The target was a GIY-YIG nuclease family protein from an unclassified Methyloligella.

Target sequence: MSGGWVYVLTNKPNGILYTGVTADLSRRVWQHRSGLSAYFTKRYSLNRLVWCEFHESIEAAIQKERNMKHWPRTWKVRLVLAMNPDWDDLYETINQ

Starting nanobody, numbered sequentially rather than by an antibody scheme: EVQLVESGGGLVQAGGSLRLSCVASGISIKLKTMAWYRQPPGNERDWVATITVGLTIYADSVKGRFTVSRDNAKNTLYLQMNSLEPEDTATYYCWDIDNDIWGQGTLVTVSS

Backbone model:
């Protein structure tokens, strides 16, 4: 049984937010940064990883992502600020 | 009952080191997103570092000097602080972000 990641991308600090889910966070974020992503994230250059959360079950991660997509923006911003107040791009950190 | 208890604070000379501990009870910190914050005298609480599964991130002011780790067997979060500067003087708090639980804090004073 494999786990999964829920994650949030943005284009800039406090910018446009995109919520996603994946079994392989490094590869998925690399795809976004390489322009191999869905229309929405490519159109708005949503390449900065600013929040992520690991779940031991991919099913739990999918449910969390589904819930978060219905959240008001302010709830998503609160999660990012709690974990990553400086809006650092986490991509290089997850590859180390 | 759920508690986070910080310890390890004290008086240290500039250039010195301290290791802070945050012992959790009533919850497991395994796989949790945990943070260290600090409140300098007369100022607001500032972010220091965050640890979650697979990554640790730090405020720019502490990068290279501070290291966060956790020991799941002891249910304890650590903050190793090296090359301390007077500007690091603050009460240090650990925070279980997922459950919104703070510890009581431990005072660190760095003298020049």
């Amino acid at each position: 049984m494999s786990g999964g990641w829920v994650y949030v991308l943005t284009n800039k600090p406090n910018g446009i937010l995109y919520t996603g889910v994946t079994a392989d966070l490094s590869r998925r974020v690399w795809q976004h940064r390489s322009g191999l992503s869905a229309y929405f994230t490519k159109r708005y250059s949503l390449n900065r990883l600013v929040w992520c959360e690991f779940h031991e079950s991919i099913e739990a991660a999918i449910q969390k992502e589904r819930n978060m997509k219905h959240w008001p923006r302010t709830w998503k911003v609160r999660l990012v600020l709690a974990m990553n107040p400086d809006w650092d791009d986490l991509y290089e950190t997850i590859n180390q | 009952e759920v508690q986070l208890v910080e310890s390890g604070g004290g008086l240290v000379q500039a250039g010195g080191s301290l290791r802070l501990s945050c012992v959790a009870s009533g919850i497991s910190i395994k796989l949790k997103t945990m943070a260290w914050y600090r409140q300098p005298p007369g100022n607001e609480r500032d972010w220091v570092a965050t640890i979650t599964v697979g990554l640790t991130i730090y405020a720019d002011s502490v990068k290279g000097r501070f290291t966060v780790s956790r020991d799941n067997a002891k249910n304890t979060l650590y903050l190793q602080m090296n090359s301390l500067e007077p500007e690091d003087t603050a009460t240090y708090y650990c925070w279980d972000i997922d459950n919104d639980i703070w510890g009581q804090g431990t005072l660190v004073t760095v003298s020049s």

All structures and binding outcomes described here were computer predictions, not measurements.

## Candidate 1: T33K

The nanobody's Thr33, in CDR1, lay at the edge of contact with the target's Met83. Replacing it with lysine was expected to hurt binding severely, and no reliable complex emerged. A long, charged side chain probably fitted poorly beside the nonpolar methionine. The starting sequence remained the working design.

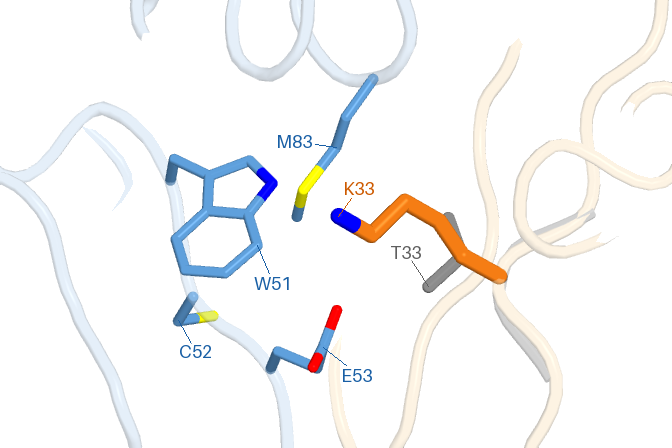
T33K near the target's Trp51, Cys52, Glu53 and Met83, with the old side chain in gray, the new one in orange and target residues in blue. Dashes in these pictures mark polar contacts in a single prediction; a bond that most other predictions lack is treated as absent in the text.

## Candidate 2: V53L/L55F

Two hydrophobic CDR2 residues were enlarged. Val53 had rested on the target's strand residues Trp5 and Phe54, and Leu55 on its helical Thr93 and Ile94. Together the mutations were expected to hurt greatly and were discarded. The binding orientation became uncertain, perhaps because one or both sites lacked room for the extra bulk.

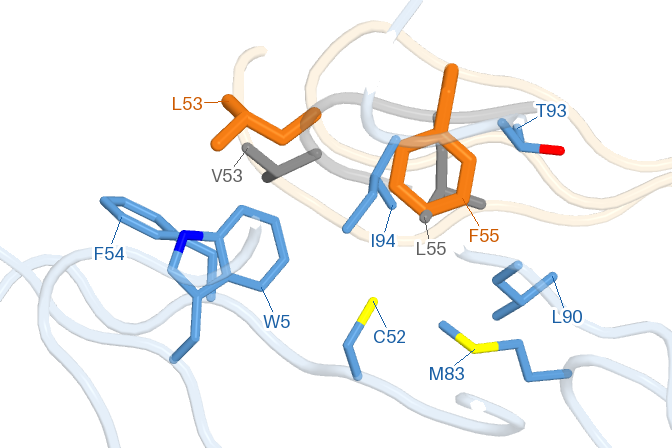
V53L and L55F among the target's Trp5, Phe54, Leu90, Thr93 and Ile94.

## Candidate 3: V53W

Here Val53 alone was changed, putting tryptophan in place of the small side chain that met the target's Trp5 and Phe54. This was expected to hurt badly, and valine stayed. No well-defined complex was predicted. Aromatic rings can stack favorably, but an indole was probably too large for a space that suited valine.

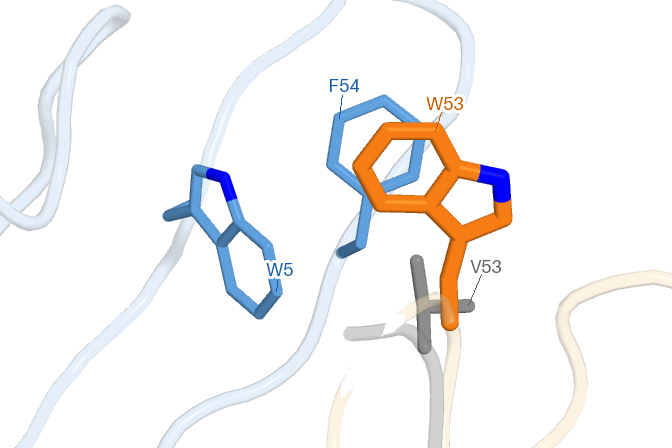
V53W beside the target's Trp5 and Phe54.

## Candidate 4: V53A/G54T/D98Y

This candidate trimmed Val53 at its contact with the target's Trp5 and Phe54, and added a side chain to Gly54, which grazed the target's Thr93. It also replaced CDR3's Asp98, which sat near the like charge of the target's Glu53. The combination was expected to hurt heavily and was dropped. It had no dependable placement on the target. Lost valine packing or a constrained CDR2 backbone could have outweighed any relief of repulsion.

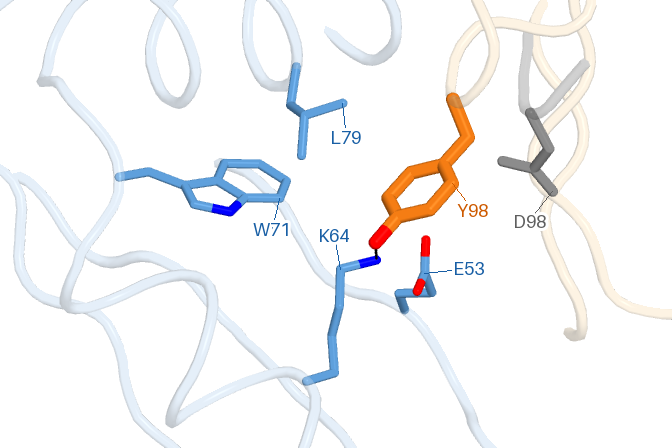
D98Y with the target's Glu53, Lys64, Trp71 and Leu79.

## Candidate 5: L55I

Leu55, lying against the target's Thr93 and Ile94, was exchanged for its isomer isoleucine. The mutation was expected to help, and it entered the working design.

Ile55 kept the contact with the target's Ile94 and packed against Leu90 in place of Thr93. Elsewhere, the nanobody's framework Tyr37 gained a hydrogen bond to the backbone of the target's Ala82. Branching closer to the backbone may have fitted the side chain better to this hydrophobic helical surface.

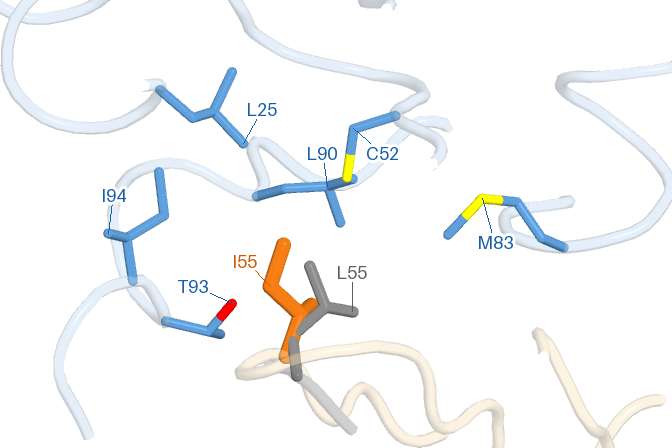
L55I with the target's Leu25, Met83, Leu90, Thr93 and Ile94.

## Candidate 6: L31Y/G54A/T56I

Leu31 in CDR1 packed against the target's Phe54 and Glu56. In CDR2, Gly54 skimmed the target's Thr93, Ile94 and Asn95, while Thr56 just reached Thr93. Enlarging all three was expected to hurt considerably, so none was kept. The complex could not be modelled with confidence. Glycine permits backbone angles that alanine disfavors, making G54A one possible cause.

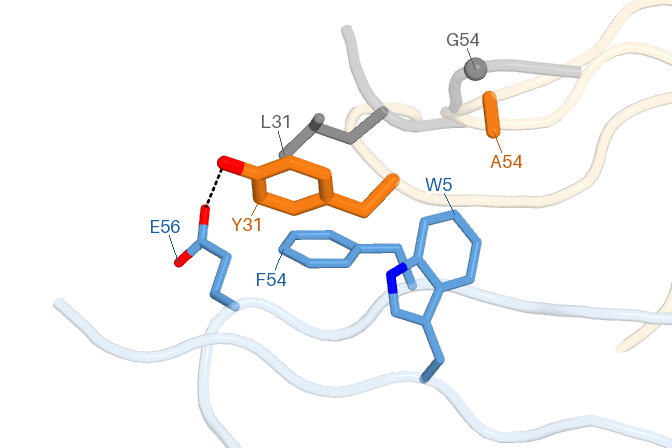
L31Y and G54A, shown with the target's Trp5, Phe54 and Glu56.

## Candidate 7: I55V/A59G

Each mutation removed one carbon, from Ile55 on the target's Leu90 and Ile94, and from Ala59 on the fringe of the target's Asp86. The pair was expected to make no real difference, and the working design stood.

Val55 packed on the target's Leu90 and Thr93, and Gly59 stayed marginal. The hydrogen bond from the nanobody's Tyr37 disappeared, which suggested that it was not essential. Valine shares isoleucine's early branch, and that shape may have mattered more than length.

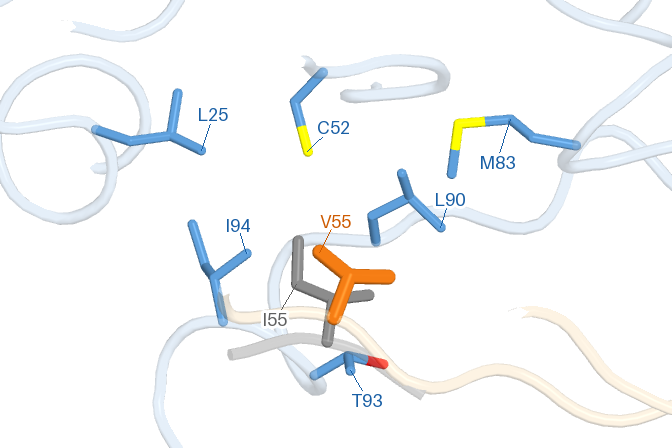
I55V with the target's Leu25, Met83, Leu90, Thr93 and Ile94.

## Candidate 8: L31M/V53N

Flexible methionine replaced Leu31 at the target's Phe54 and Glu56, and polar asparagine replaced Val53 at the target's Trp5 and Phe54. These changes were expected to hurt sharply and were set aside. No convincing binding mode remained. An amide poorly satisfied between aromatic rings was a plausible cause, although the methionine could have contributed.

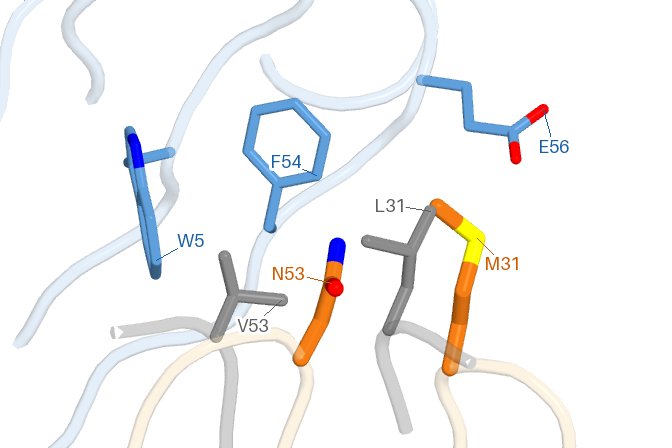
L31M and V53N next to the target's Trp5, Phe54 and Glu56.

## Candidate 9: I97D

Ile97 in CDR3 covered the target's helical Ala82 and Met83. Aspartate in its place was expected to do great harm, and isoleucine was retained. The nanobody no longer had a clear predicted position. The mutation probably both removed hydrophobic packing and pressed a carboxylate against side chains that could not compensate for its lost water.

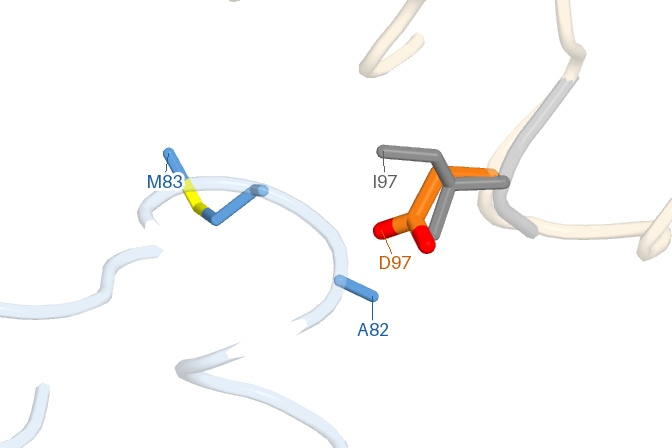
I97D beside the target's Ala82 and Met83.

## Candidate 10: T56I/W95Y

The nanobody's Thr56 had only a glancing contact with the target's Thr93, whereas its Trp95 packed on the target's Ala82. Mutating both was expected to hurt, and the working design was unchanged.

Ile56 remained peripheral, but Tyr95 made no consistent contact with the target. The smaller ring probably could not reach the alanine as the indole had, though the two mutations were not separated.

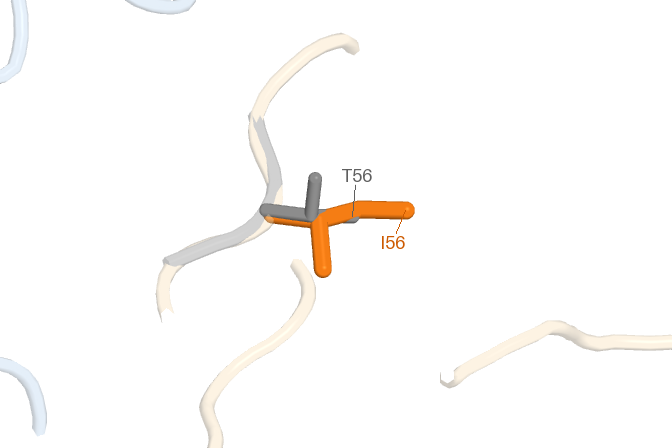
T56I, with no target residue near enough to be drawn.

## Candidate 11: T33A/T52I/D98R

In the working design, Thr33 packed against the target's Met83, Thr52 brushed the target's Cys52 and Met83, and Asp98 lay near the target's Glu53. The three replacements were expected to hurt a great deal and were rejected. The model gave no trustworthy complex. Arginine could in principle have paired with the glutamate, but disturbing two threonines around the methionine may have cost more.

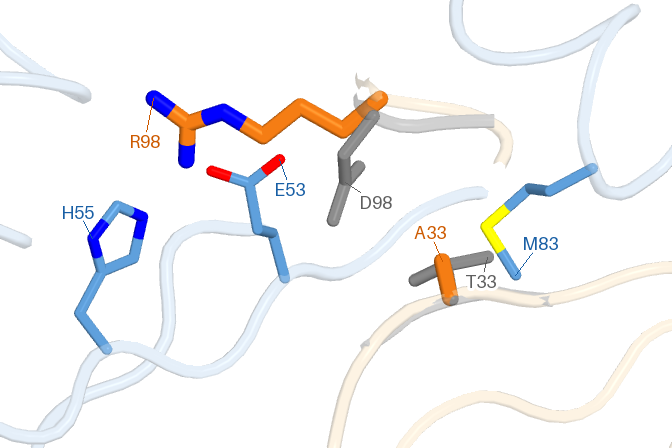
T33A and D98R with the target's Glu53, His55 and Met83.

## Candidate 12: T52E/D98T

This candidate added an acid at Thr52, on the margin of the target's Cys52 and Met83, and removed one at Asp98, near the target's Glu53. It was expected to hurt severely and went no further. Its placement was unresolved, possibly because a long, charged glutamate was ill suited to the space beside those two sulfur-bearing residues.

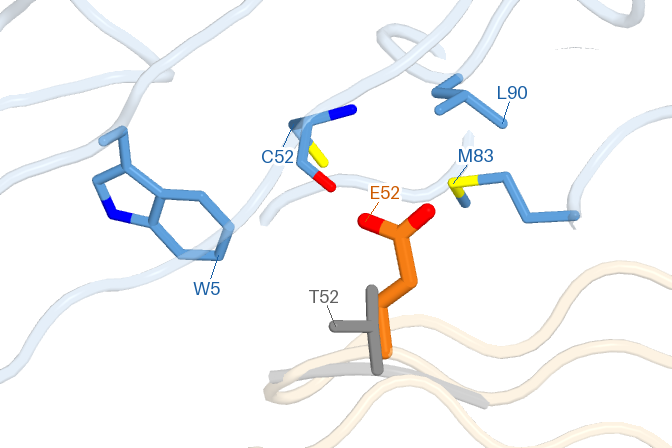
T52E among the target's Trp5, Cys52, Met83 and Leu90.

## Candidate 13: Y58G/D98T

Glycine replaced CDR2's Tyr58, which scarcely met the target's Asp88, and threonine again replaced Asp98 near the target's Glu53. This pairing was expected to help, and both mutations joined the working design.

Gly58 and Thr98 made only faint contact with those same target residues. Removing the repulsion between two carboxylates was a reasonable explanation, but an effect of losing the tyrosine could not be excluded. The result also pointed to T52E as the likelier problem in the previous candidate.

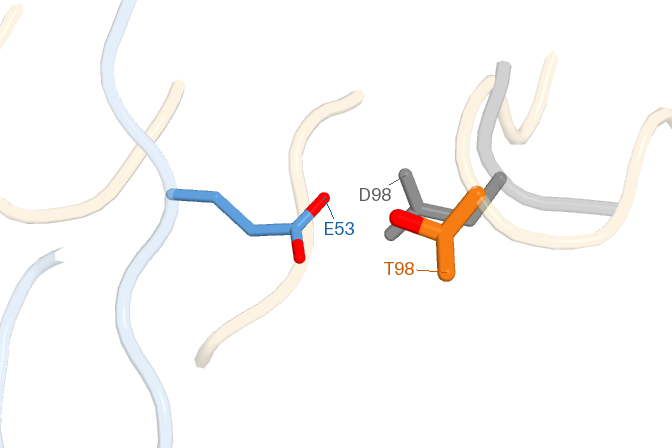
D98T near the target's Glu53.

## Candidate 14: T33L/T52A

Thr33, against the target's Met83, grew to leucine, while Thr52, just within reach of the target's Cys52, shrank to alanine. The exchange was expected to hurt badly, and both threonines stayed. No credible complex was obtained. Since lysine, alanine and leucine at position 33 had all appeared in poor candidates, threonine's particular size and hydroxyl may have mattered more than hydrophobicity.

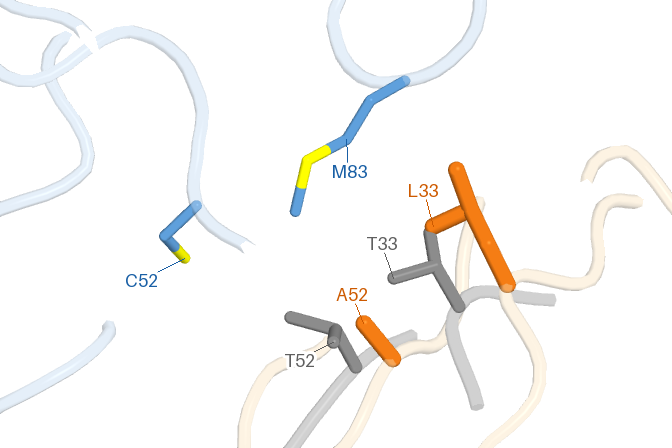
T33L and T52A with the target's Cys52 and Met83.

## Candidate 15: S28T/L31F/K32A

Of these three CDR1 residues, only Leu31 had steady contacts, with the target's Phe54 and Glu56. The set was expected to help and was carried forward into the working design.

Phe31 packed on the same two target residues, while Thr28 and Ala32 stayed out of steady contact. A broad ring may have covered the target's phenylalanine better, although the other mutations could have acted through loop shape or charge. Tyrosine here had fared poorly in candidate 6, but with different accompanying mutations.

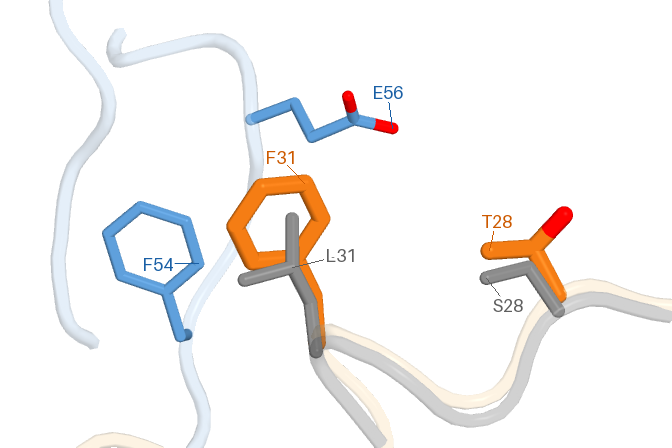
S28T and L31F, shown with the target's Phe54 and Glu56.

## Candidate 16: F31R

The nanobody's new Phe31, resting on the target's Phe54 and Glu56, was changed to arginine. That was expected to hurt, so phenylalanine remained.

Arg31 still packed against both target residues and even formed a salt bridge with Glu56. The ion pair apparently did not repay the loss of the ring, perhaps because water competed for the charges and the flexible chain had to be held in place.

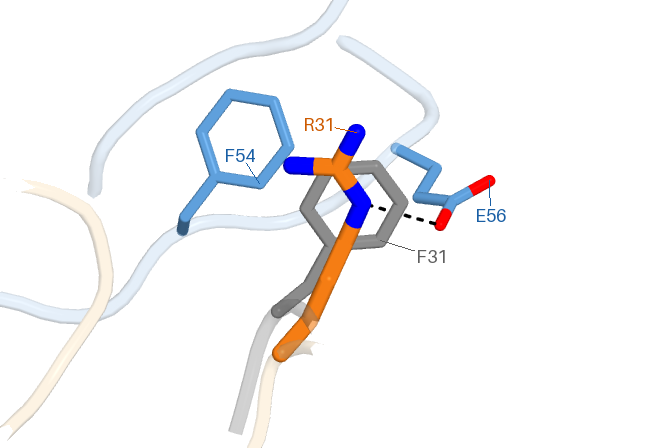
F31R beside the target's Phe54 and Glu56.

## Candidate 17: T52Q/G54A/I57P

Within CDR2, Thr52 lightly met the target's Cys52 and Met83, Gly54 grazed the target's Ile94, and Ile57 packed on the target's Asn84 and Leu90. Changing all three was expected to hurt greatly, and none was adopted. The predicted binding mode was unreliable. Proline could have both removed packing and distorted the backbone, and the other two positions had already featured in poor candidates.

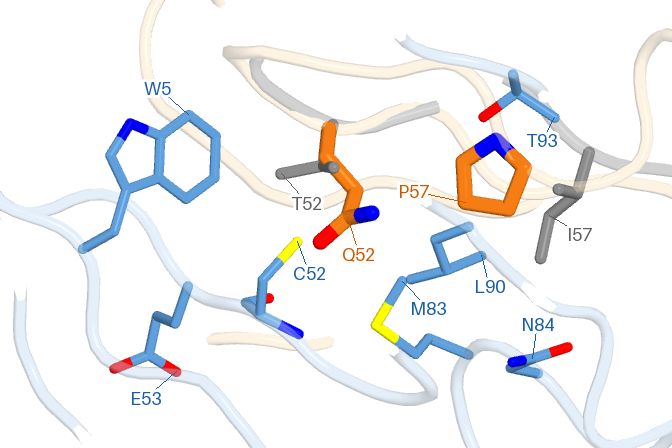
T52Q and I57P with the target's Trp5, Cys52, Met83, Asn84 and Leu90.

## Candidate 18: T50E/T52Q/T56S

The nanobody's Thr50 packed on the target's Met83 and hydrogen-bonded to its backbone. Thr52 lay at the edge of the target's Cys52 and Met83, and Thr56 at the edge of Thr93. This candidate was expected to hurt heavily and was not kept. It yielded no well-defined complex. Glutamate probably could not reproduce the short hydroxyl's hydrogen bond, and glutamine may have added crowding.

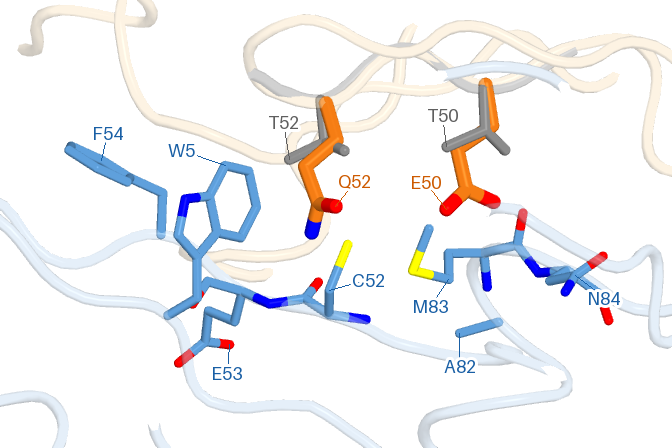
T50E and T52Q among the target's Cys52, Glu53, Ala82, Met83 and Asn84.

## Candidate 19: T50I/A59D

Isoleucine replaced Thr50, the hydrogen-bonding partner of the target's Met83, and aspartate replaced Ala59, which bordered the target's Asp86. The two were expected to hurt severely, leaving the working design as it was. The orientation was again uncertain. Isoleucine kept the branch but lacked the hydroxyl, and aspartate brought like charges together, so either could have been responsible.

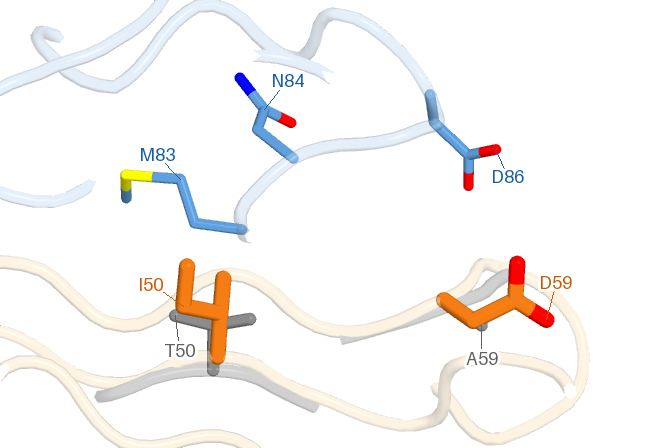
T50I and A59D with the target's Met83, Asn84 and Asp86.

## The resulting design

The best design was candidate 15, which carried S28T/L31F/K32A/L55I/Y58G/D98T. It was predicted to bind far better than the starting nanobody, with a confidently modelled interface.

Final sequence: EVQLVESGGGLVQAGGSLRLSCVASGITIKFATMAWYRQPPGNERDWVATITVGITIGADSVKGRFTVSRDNAKNTLYLQMNSLEPEDTATYYCWDITNDIWGQGTLVTVSS

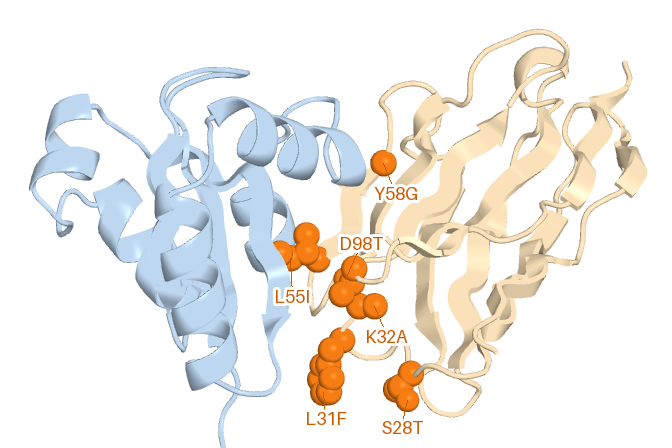
The whole final complex, with the target in pale blue, the nanobody in pale orange and side chains that differ from the start as orange spheres.

## What the target wanted from a binder

The predictions favored close, mostly nonpolar packing around the target's Ala82 and Met83. The nanobody supplied this through a large ring at Trp95, an aliphatic Ile97 and the compact Thr33 and Thr50. Its Thr50 and Tyr37 also hydrogen-bonded to the target's backbone there, although the tyrosine's bond appeared dispensable.

The target's Trp5 and Phe54 were best met by a small hydrophobic valine at nanobody position 53. At position 31, phenylalanine was preferred to arginine despite the available salt bridge. The target's Leu90 and Ile94 suited a beta-branched aliphatic residue at position 55, with the nanobody's Ile57 alongside on Asn84 and Leu90. In the framework, Trp47 covered the target's Pro85 and Asp86, and Lys63 formed a salt bridge with the target's Asp88. A neutral residue at position 98, near the target's Glu53, was part of a favored pair. A similar like-charge contact, between the nanobody's Asp60 and the target's Asp86, remained untested.

The clearest things to avoid, according to the predictions, were lysine at nanobody position 33, aspartate at 97 and tryptophan at 53. Every candidate that altered the nanobody's Thr50, Thr52 or Gly54 also fared very poorly, though always with other mutations present. Overall, the predictions favored preserving the small residues at the center of the interface and refining shape and charge around them.